# A minibinder against a Sphingomonas DUF3168 domain-containing protein

Target sequence, possibly one domain of the protein: MTAARWQIIAAAEARLAAIAGIACIEINPSGDPDAYPALGLHDRGHRVIEGEAGATRYVLTLMVDGFVQGEGVDGATLSALYADVVTALVTETPFEELPGAVENVDEVDTDVEIAELASERRLGFATSFEIQFSTPRGDPSRFA

Starting binder: SPNLDEVLFLLYRWAERNGLPKSVKYEMARAVANRSDDVTVSLDDDGTYQVRITVEGVTYDVTLRPEDR

Predicted starting complex, target first:
Amino acid sequence: MTAARWQIIAAAEARLAAIAGIACIEINPSGDPDAYPALGLHDRGHRVIEGEAGATRYVLTLMVDGFVQGEGVDGATLSALYADVVTALVTETPFEELPGAVENVDEVDTDVEIAELASERRLGFATSFEIQFSTPRGDPSRFA
Amino acid sequence: SPNLDEVLFLLYRWAERNGLPKSVKYEMARAVANRSDDVTVSLDDDGTYQVRITVEGVTYDVTLRPEDR
Repeated sequence: MTAARWQIIAAAEARLAAIAGIACIEINPSGDPDAYPALGLHDRGHRVIEGEAGATRYVLTLMVDGFVQGEGVDGATLSALYADVVTALVTETPFEELPGAVENVDEVDTDVEIAELASERRLGFATSFEIQFSTPRGDPSRFA
Repeated sequence: SPNLDEVLFLLYRWAERNGLPKSVKYEMARAVANRSDDVTVSLDDDGTYQVRITVEGVTYDVTLRPEDR
């Protein structure tokens, strides 16, 4: 049985894969990307918050980092990738592809990094999202 | 009428389970998102999707059921 939290992560990956031009997407990557532009989708865990009787309410934190590298990349290139990520994940009707309601998706914060390695410039961002959902109490494989 | 967000998700998961190359998985997701002419989606009476999609000259006929997420 696939946990509801993992179904959200998988749906996020599918949405990100639809962004034009992405060459590499990995969940919980452990090293540098194979190709650029690249996205990493990082499971940062969840916390339980106050919920109704019979349900557990969660806030799942996902961090998406994105990288561009190569001739001609600049802050505008990086900002465009960032915008595509936010547009893909923060929609009016959050994650309707799932078999239950995701209650909310919030963009939380973004960090920006510029690294120059051996005359090649790499720019990156890391944006965190908080995703609120509920499961029946004791049944984390279903949405409430 | 078909829920294209659900089709995109189910198709991407299907492609992943079947070990398709990442370039093919990404192109499938993009084709659905952009409503490409290379994609045909129909919804059967029992709620299953029939998807025909062509990527890199290869045509896939895929049956997607919402319970198979």

The site comprises an alanine-rich target helix (Ala10 to Ala18, including Glu13), the following loop and strand (Ile19 to Ile25), and an acidic loop (Glu96 to Pro99). The 69-residue binder faces it with two helices. All structures and binding effects here are computed, not measured.

Each trial mutates the baseline, the best design so far. Mutated residues are the binder's, and the residues they contact are the target's.

## The acidic loop and the first binder helix

Trial 1 puts asparagine in place of Asp5, glutamate in place of Asn18 and arginine in place of Asn34. Asp5 sits near target Glu97; the others make no steady contact. Predicted affinity is higher, and all three mutations enter the baseline. Asn5 hydrogen-bonds to target Glu96 and lies against it and Glu97. Relief of charge repulsion probably helps, though this mutation is not tested alone.

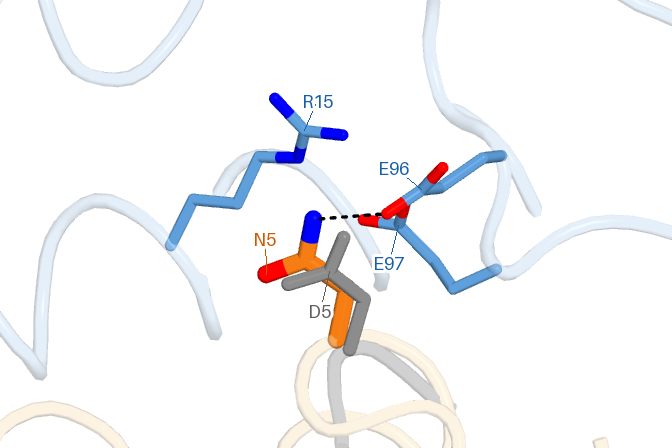
Asparagine (orange) in place of Asp5 (gray), with target Arg15, Glu96 and Glu97 (blue). Here and below, any dashes link polar atoms that lie close in one sampled model; the text follows the consensus of the predictions, so the two can differ.

Trial 2 has aspartate in place of Asn5, glutamate in place of Leu8, which touches target Ala14, and alanine in place of Arg35, a loop residue without steady contacts. Predicted affinity is far lower, and no reliable complex emerges. Extra negative charge near the acidic loop may be responsible.

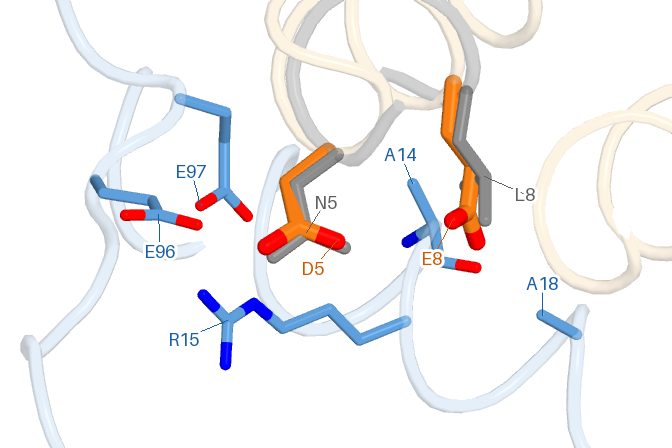
Aspartate at 5 and glutamate at 8, with target Ala14, Glu96 and Glu97.

## Both binder helices along the alanine-rich face

Trial 3 puts phenylalanine in place of Leu8 and glutamine in place of Phe9, Tyr26 and Arg30. Phe9 covers target Ala10, Ala11, Glu97 and Leu98. From the second helix, Tyr26 hydrogen-bonds to the target backbone at Ile25, and Arg30 at Ala17, Ile19 and Ile22. The result is much lower predicted affinity, with uncertain placement, plausibly because nonpolar packing and backbone bonds are disturbed together.

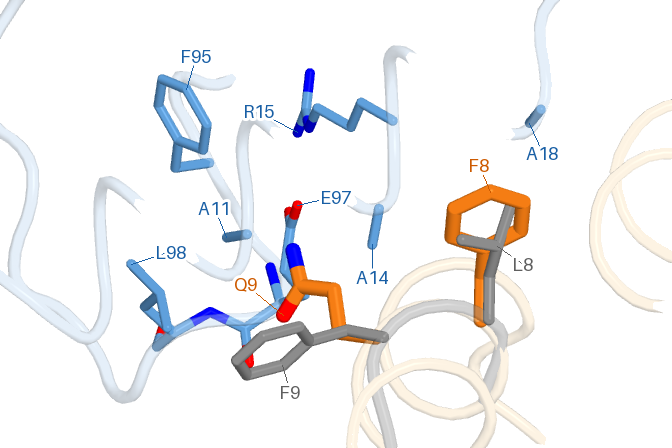
Glutamine at 9 and phenylalanine at 8, overlaid on the baseline pose near target Ala11, Ala14 and Leu98.

Trial 4 tries isoleucine in place of Glu6, which rests against target Glu97, lysine in place of Leu8 and phenylalanine in place of Tyr26. Predicted affinity drops sharply. Ile6 still meets Glu97, Lys8 moves to target Ala18, and binder Ala29 leaves target Ala17. Phe26 keeps its packing but lacks the hydroxyl that bonds to Ile25, a likely cost.

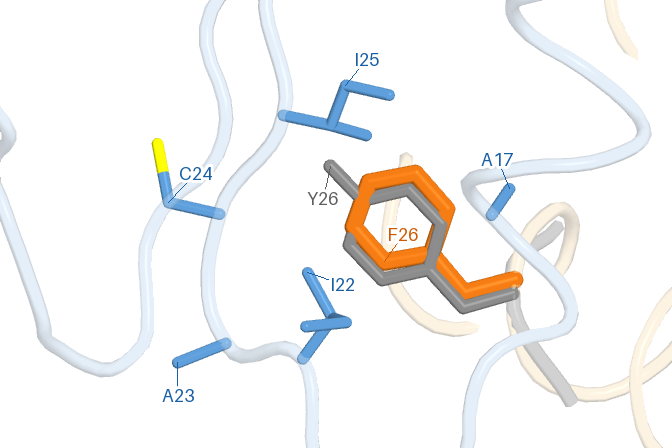
Phenylalanine in place of Tyr26, with target Ala17 and Ile25.

Trial 5 puts glutamate in place of Asn3, serine in place of Asn5, tryptophan in place of Tyr12 and lysine in place of Arg30. Asn3 grazes target Glu96; Tyr12, on the first helix, bonds to Glu13 and covers Ala14 and Ala17. Affinity is predicted to be far lower. Trp12 preserves those contacts, but Ser5 and Lys30 lose their predecessors' hydrogen bonds. Lysine's single amine probably cannot bridge backbone carbonyls as arginine's broad guanidinium does.

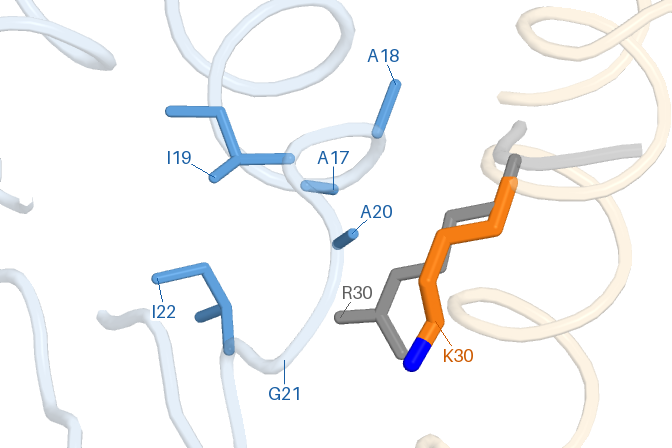
Lysine in place of Arg30, with target Ala17, Ile19 and Ile22.

Trial 6 uses proline in place of both Asn5 and Glu6, beside the acidic loop, arginine in place of Tyr12 and isoleucine in place of Arg30. Predicted affinity falls steeply, with no dependable binding mode. Proline may distort the first helix, and isoleucine's side chain cannot donate hydrogen bonds.

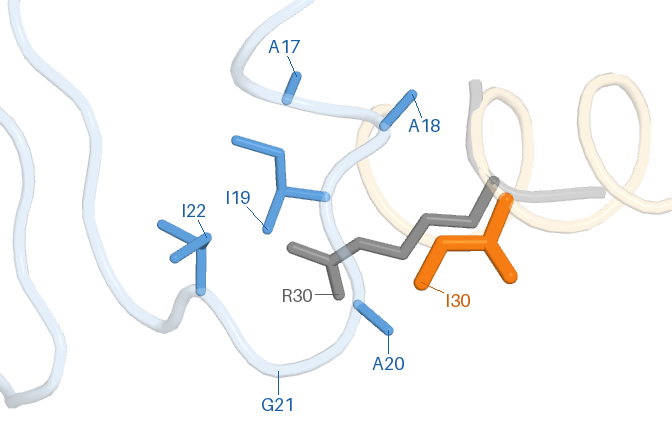
Isoleucine in place of Arg30, overlaid on the baseline pose near target Ala17 to Ile22.

Trial 7 puts tyrosine in place of Phe9, histidine in place of Tyr12, methionine in place of Ala29 and tyrosine in place of Arg69. Ala29 sits against target Ala17 and Ala18; the terminal Arg69 bonds to Glu97's backbone and touches Pro99. Predicted affinity is much lower. Tyr9 retains its packing and His12 the Glu13 bond, while Met29 shifts to Ala14 and Ala17 and Tyr69 only brushes Gln7. Losing the bonds from binder Arg69 and Asn5 may outweigh new ones from binder Asn3 and Arg13.

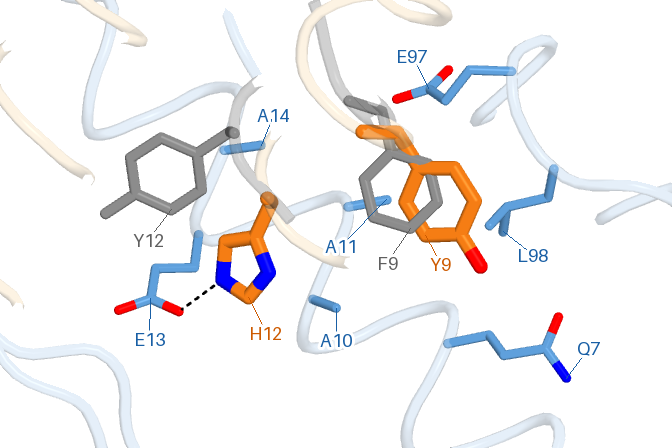
Tyrosine at 9 and histidine at 12, with target Ala10, Glu13 and Leu98.

Trial 8 has serine in place of Glu6, glutamate in place of Tyr12, and glycine in place of Leu8 and Ala29, both of which touch target alanines. Far lower predicted affinity follows, without a trustworthy complex. Glycines probably loosen both helices, and Glu12 could repel target Glu13.

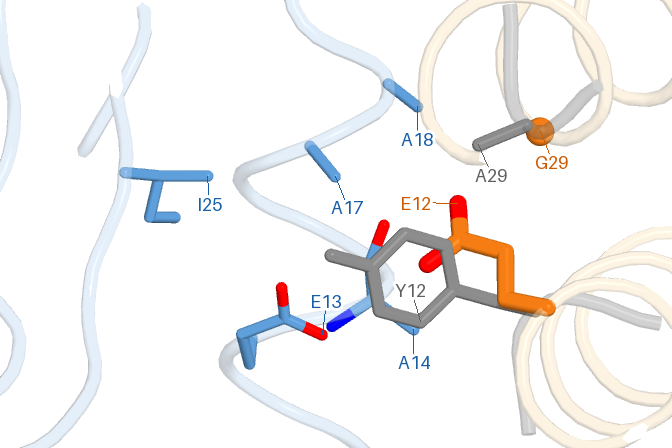
Glutamate at 12 and glycine at 29, with target Glu13, Ala17 and Ala18.

## The exposed target backbone

Trial 9 puts glycine in place of Asn5, tyrosine in place of Glu16, near target Glu13, and tryptophan in place of Tyr26, the partner of Ile25. Predicted affinity is far lower and the binder's position is unresolved. Losing the hydrogen-bonding groups of Asn5 and Tyr26 is a plausible cause.

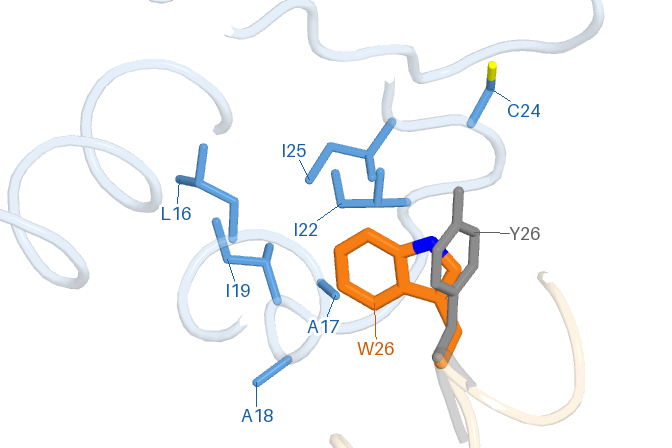
Tryptophan in place of Tyr26, overlaid on the baseline pose near target Ala17 and Ile25.

Trial 10 tries aspartate in place of Glu6, isoleucine in place of Ala29 and histidine in place of Arg30; the latter two positions share target Ala18. There is a large fall in predicted affinity. Asp6 hardly reaches Glu97, Ile29 keeps alanine's partners, and His30 bonds to Ala17 and Ile19 but not Ile22. Shorter reach at 6 and 30 may contribute.

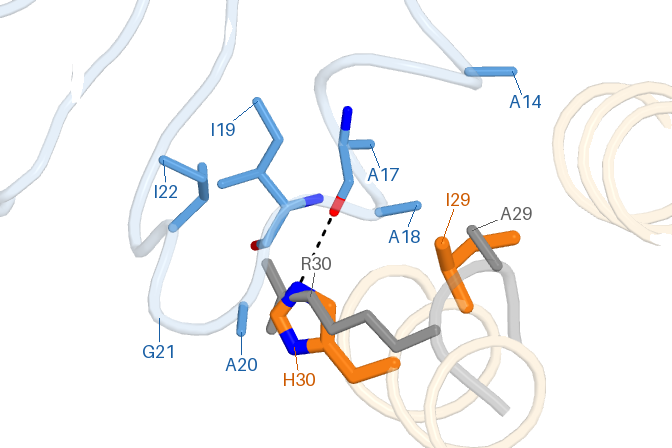
Histidine at 30 and isoleucine at 29, with target Ala17, Ile19 and Ile22.

Trial 11 puts phenylalanine in place of Tyr12, arginine in place of Lys22, which forms a salt bridge with target Asp34, and aspartate in place of Arg30. Predicted affinity is much lower, with no convincing arrangement. Phe12 cannot hydrogen-bond to target Glu13, and aspartate probably suits backbone carbonyls poorly.

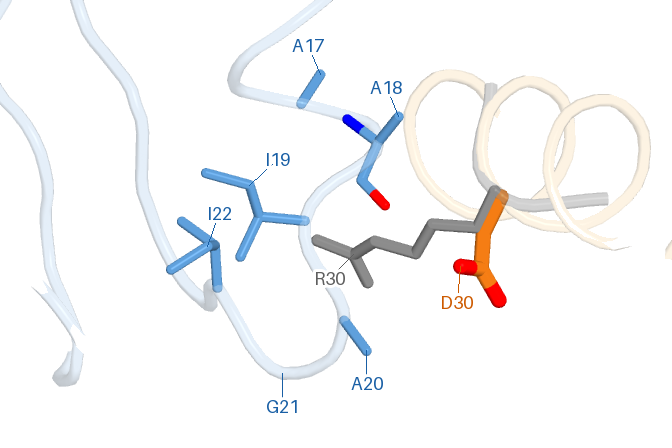
Aspartate in place of Arg30, overlaid on the baseline pose near target Ala17 to Ile22.

Trial 12 has asparagine in place of Glu6 and glutamine in place of Arg69, both at target Glu97, plus phenylalanine in place of Tyr26. Modelled affinity is far lower. Asn6 keeps its contact, but Phe26 and Gln69 make no backbone bonds. Binder Tyr12 also loses its bond to Glu13, and Arg30 its bond to Ala17, suggesting a wider loosening.

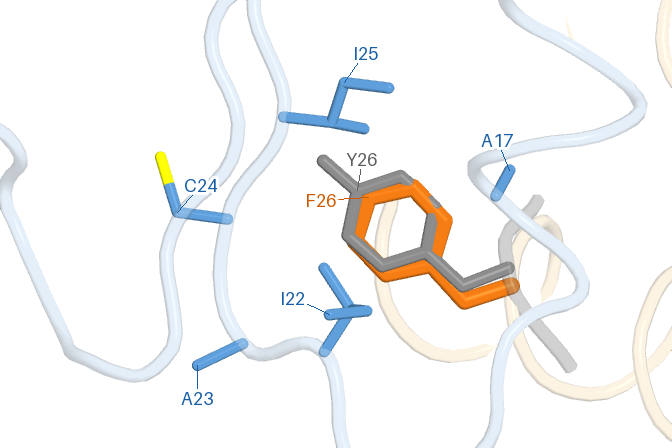
Phenylalanine in place of Tyr26, with target Cys24 and Ile25.

Trial 13 puts phenylalanine in place of both Leu8 and Arg30, and valine in place of Tyr12, all of which contact the target helix. Predicted affinity drops far below the baseline, and no clear complex forms. Removing hydrogen-bonding side chains at 12 and 30 is a likely reason.

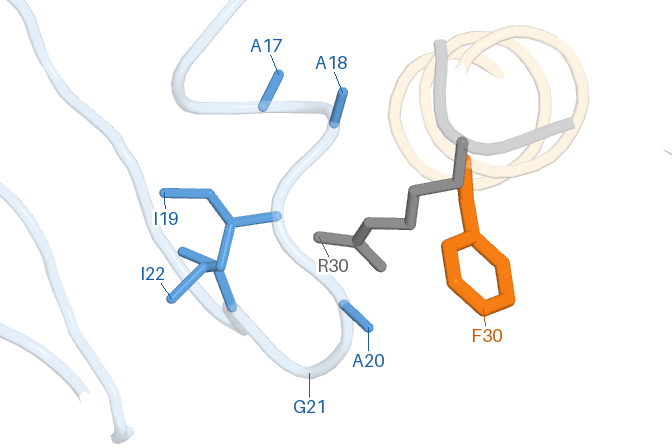
Phenylalanine in place of Arg30, overlaid on the baseline pose near target Ala17 to Ile22.

## Between the target helix and the acidic loop

Trial 14 tries histidine in place of Glu6, tyrosine in place of Leu8 and Phe9, and methionine in place of Ala33, which skims target Ala18. Predicted affinity is much lower, with no settled placement. The bulkier side chains may crowd the target helix.

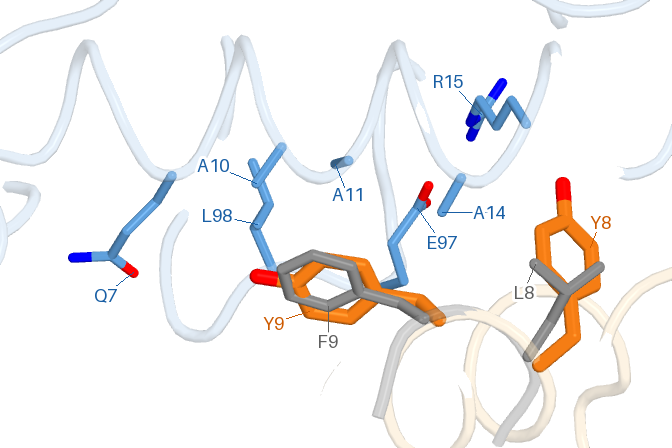
Tyrosines at 8 and 9, with target Ala11, Ala14 and Leu98.

Trial 15 puts histidine in place of Asn3, aspartate in place of Glu6, tryptophan in place of Leu8, over target Ala14, and lysine in place of Arg30. Computed affinity is far lower. The binder shifts: Trp8 covers Ala11, Ala14, Glu97 and Leu98, apparently displacing binder Phe9 from Ala11 and Glu97. His3 and Asp6 lack steady contacts, and Lys30 only grazes Ala18.

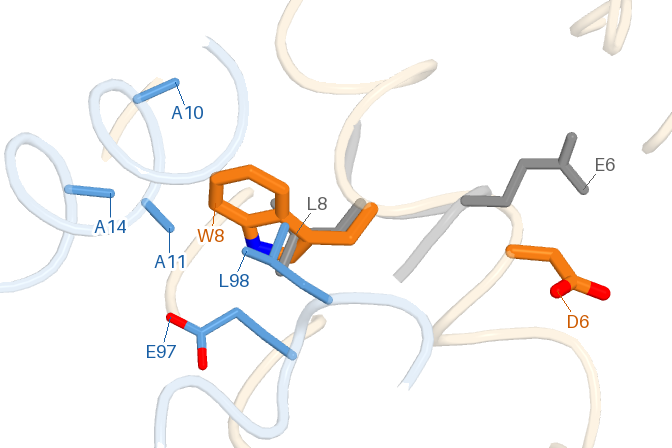
Tryptophan at 8 and aspartate at 6 near target Ala14 and Glu97, with the baseline overlaid on the new pose.

Trial 16 puts methionine in place of Leu8 and leucine in place of Phe9, Arg13 and Val39. Leu8 touches target Ala14, Phe9 and Arg13 share Ala10, and Val39, on a strand, has no steady contact. Predicted affinity is higher, and all four mutations are kept. Met8 reaches Ala18, Leu9 retains Ala10, Ala11 and Glu97, and Leu13 scarcely meets Ala10. Binder Asn3 gains a bond to Glu96's backbone. Aliphatic side chains may fit this face without disturbing its hydrogen bonds, but the contacts single out no mutation.

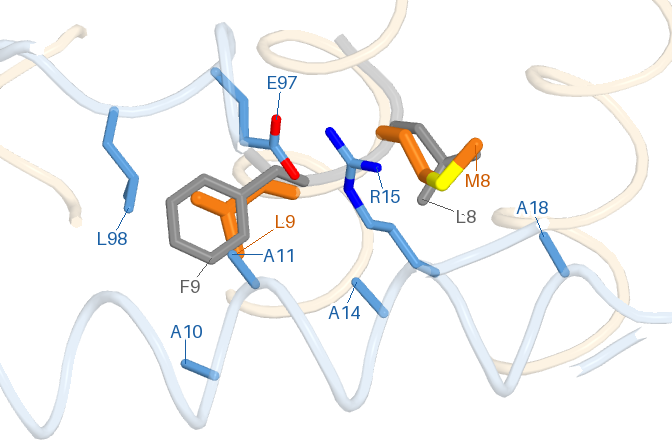
Leucine at 9 and methionine at 8, with target Ala10, Ala11 and Ala18.

## The whole interface

The best design combines trials 1 and 16: SPNLNEVMLLLYLWAEREGLPKSVKYEMARAVARRSDDLTVSLDDDGTYQVRITVEGVTYDVTLRPEDR

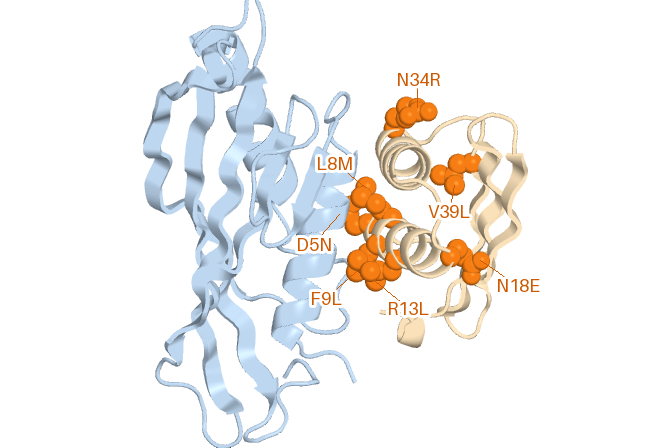
The final complex, with the target pale blue, the binder pale orange and side chains changed from the start as orange spheres.

Because mutations always come in groups, preferences at single positions are inferences. The predictions favor moderate nonpolar side chains at binder positions 8 and 9, and a small alanine at 29, against the target's alanines. Around them, they favor hydrogen-bond donors: Tyr12 for target Glu13, neutral Asn5 for target Glu96, and Tyr26, Arg30 and Arg69 for the target backbone. They weigh against added acids near the target's glutamates, aromatic bulk at 8, glycine or proline in the helices, and replacing Tyr26 or Arg30, even with phenylalanine or lysine respectively.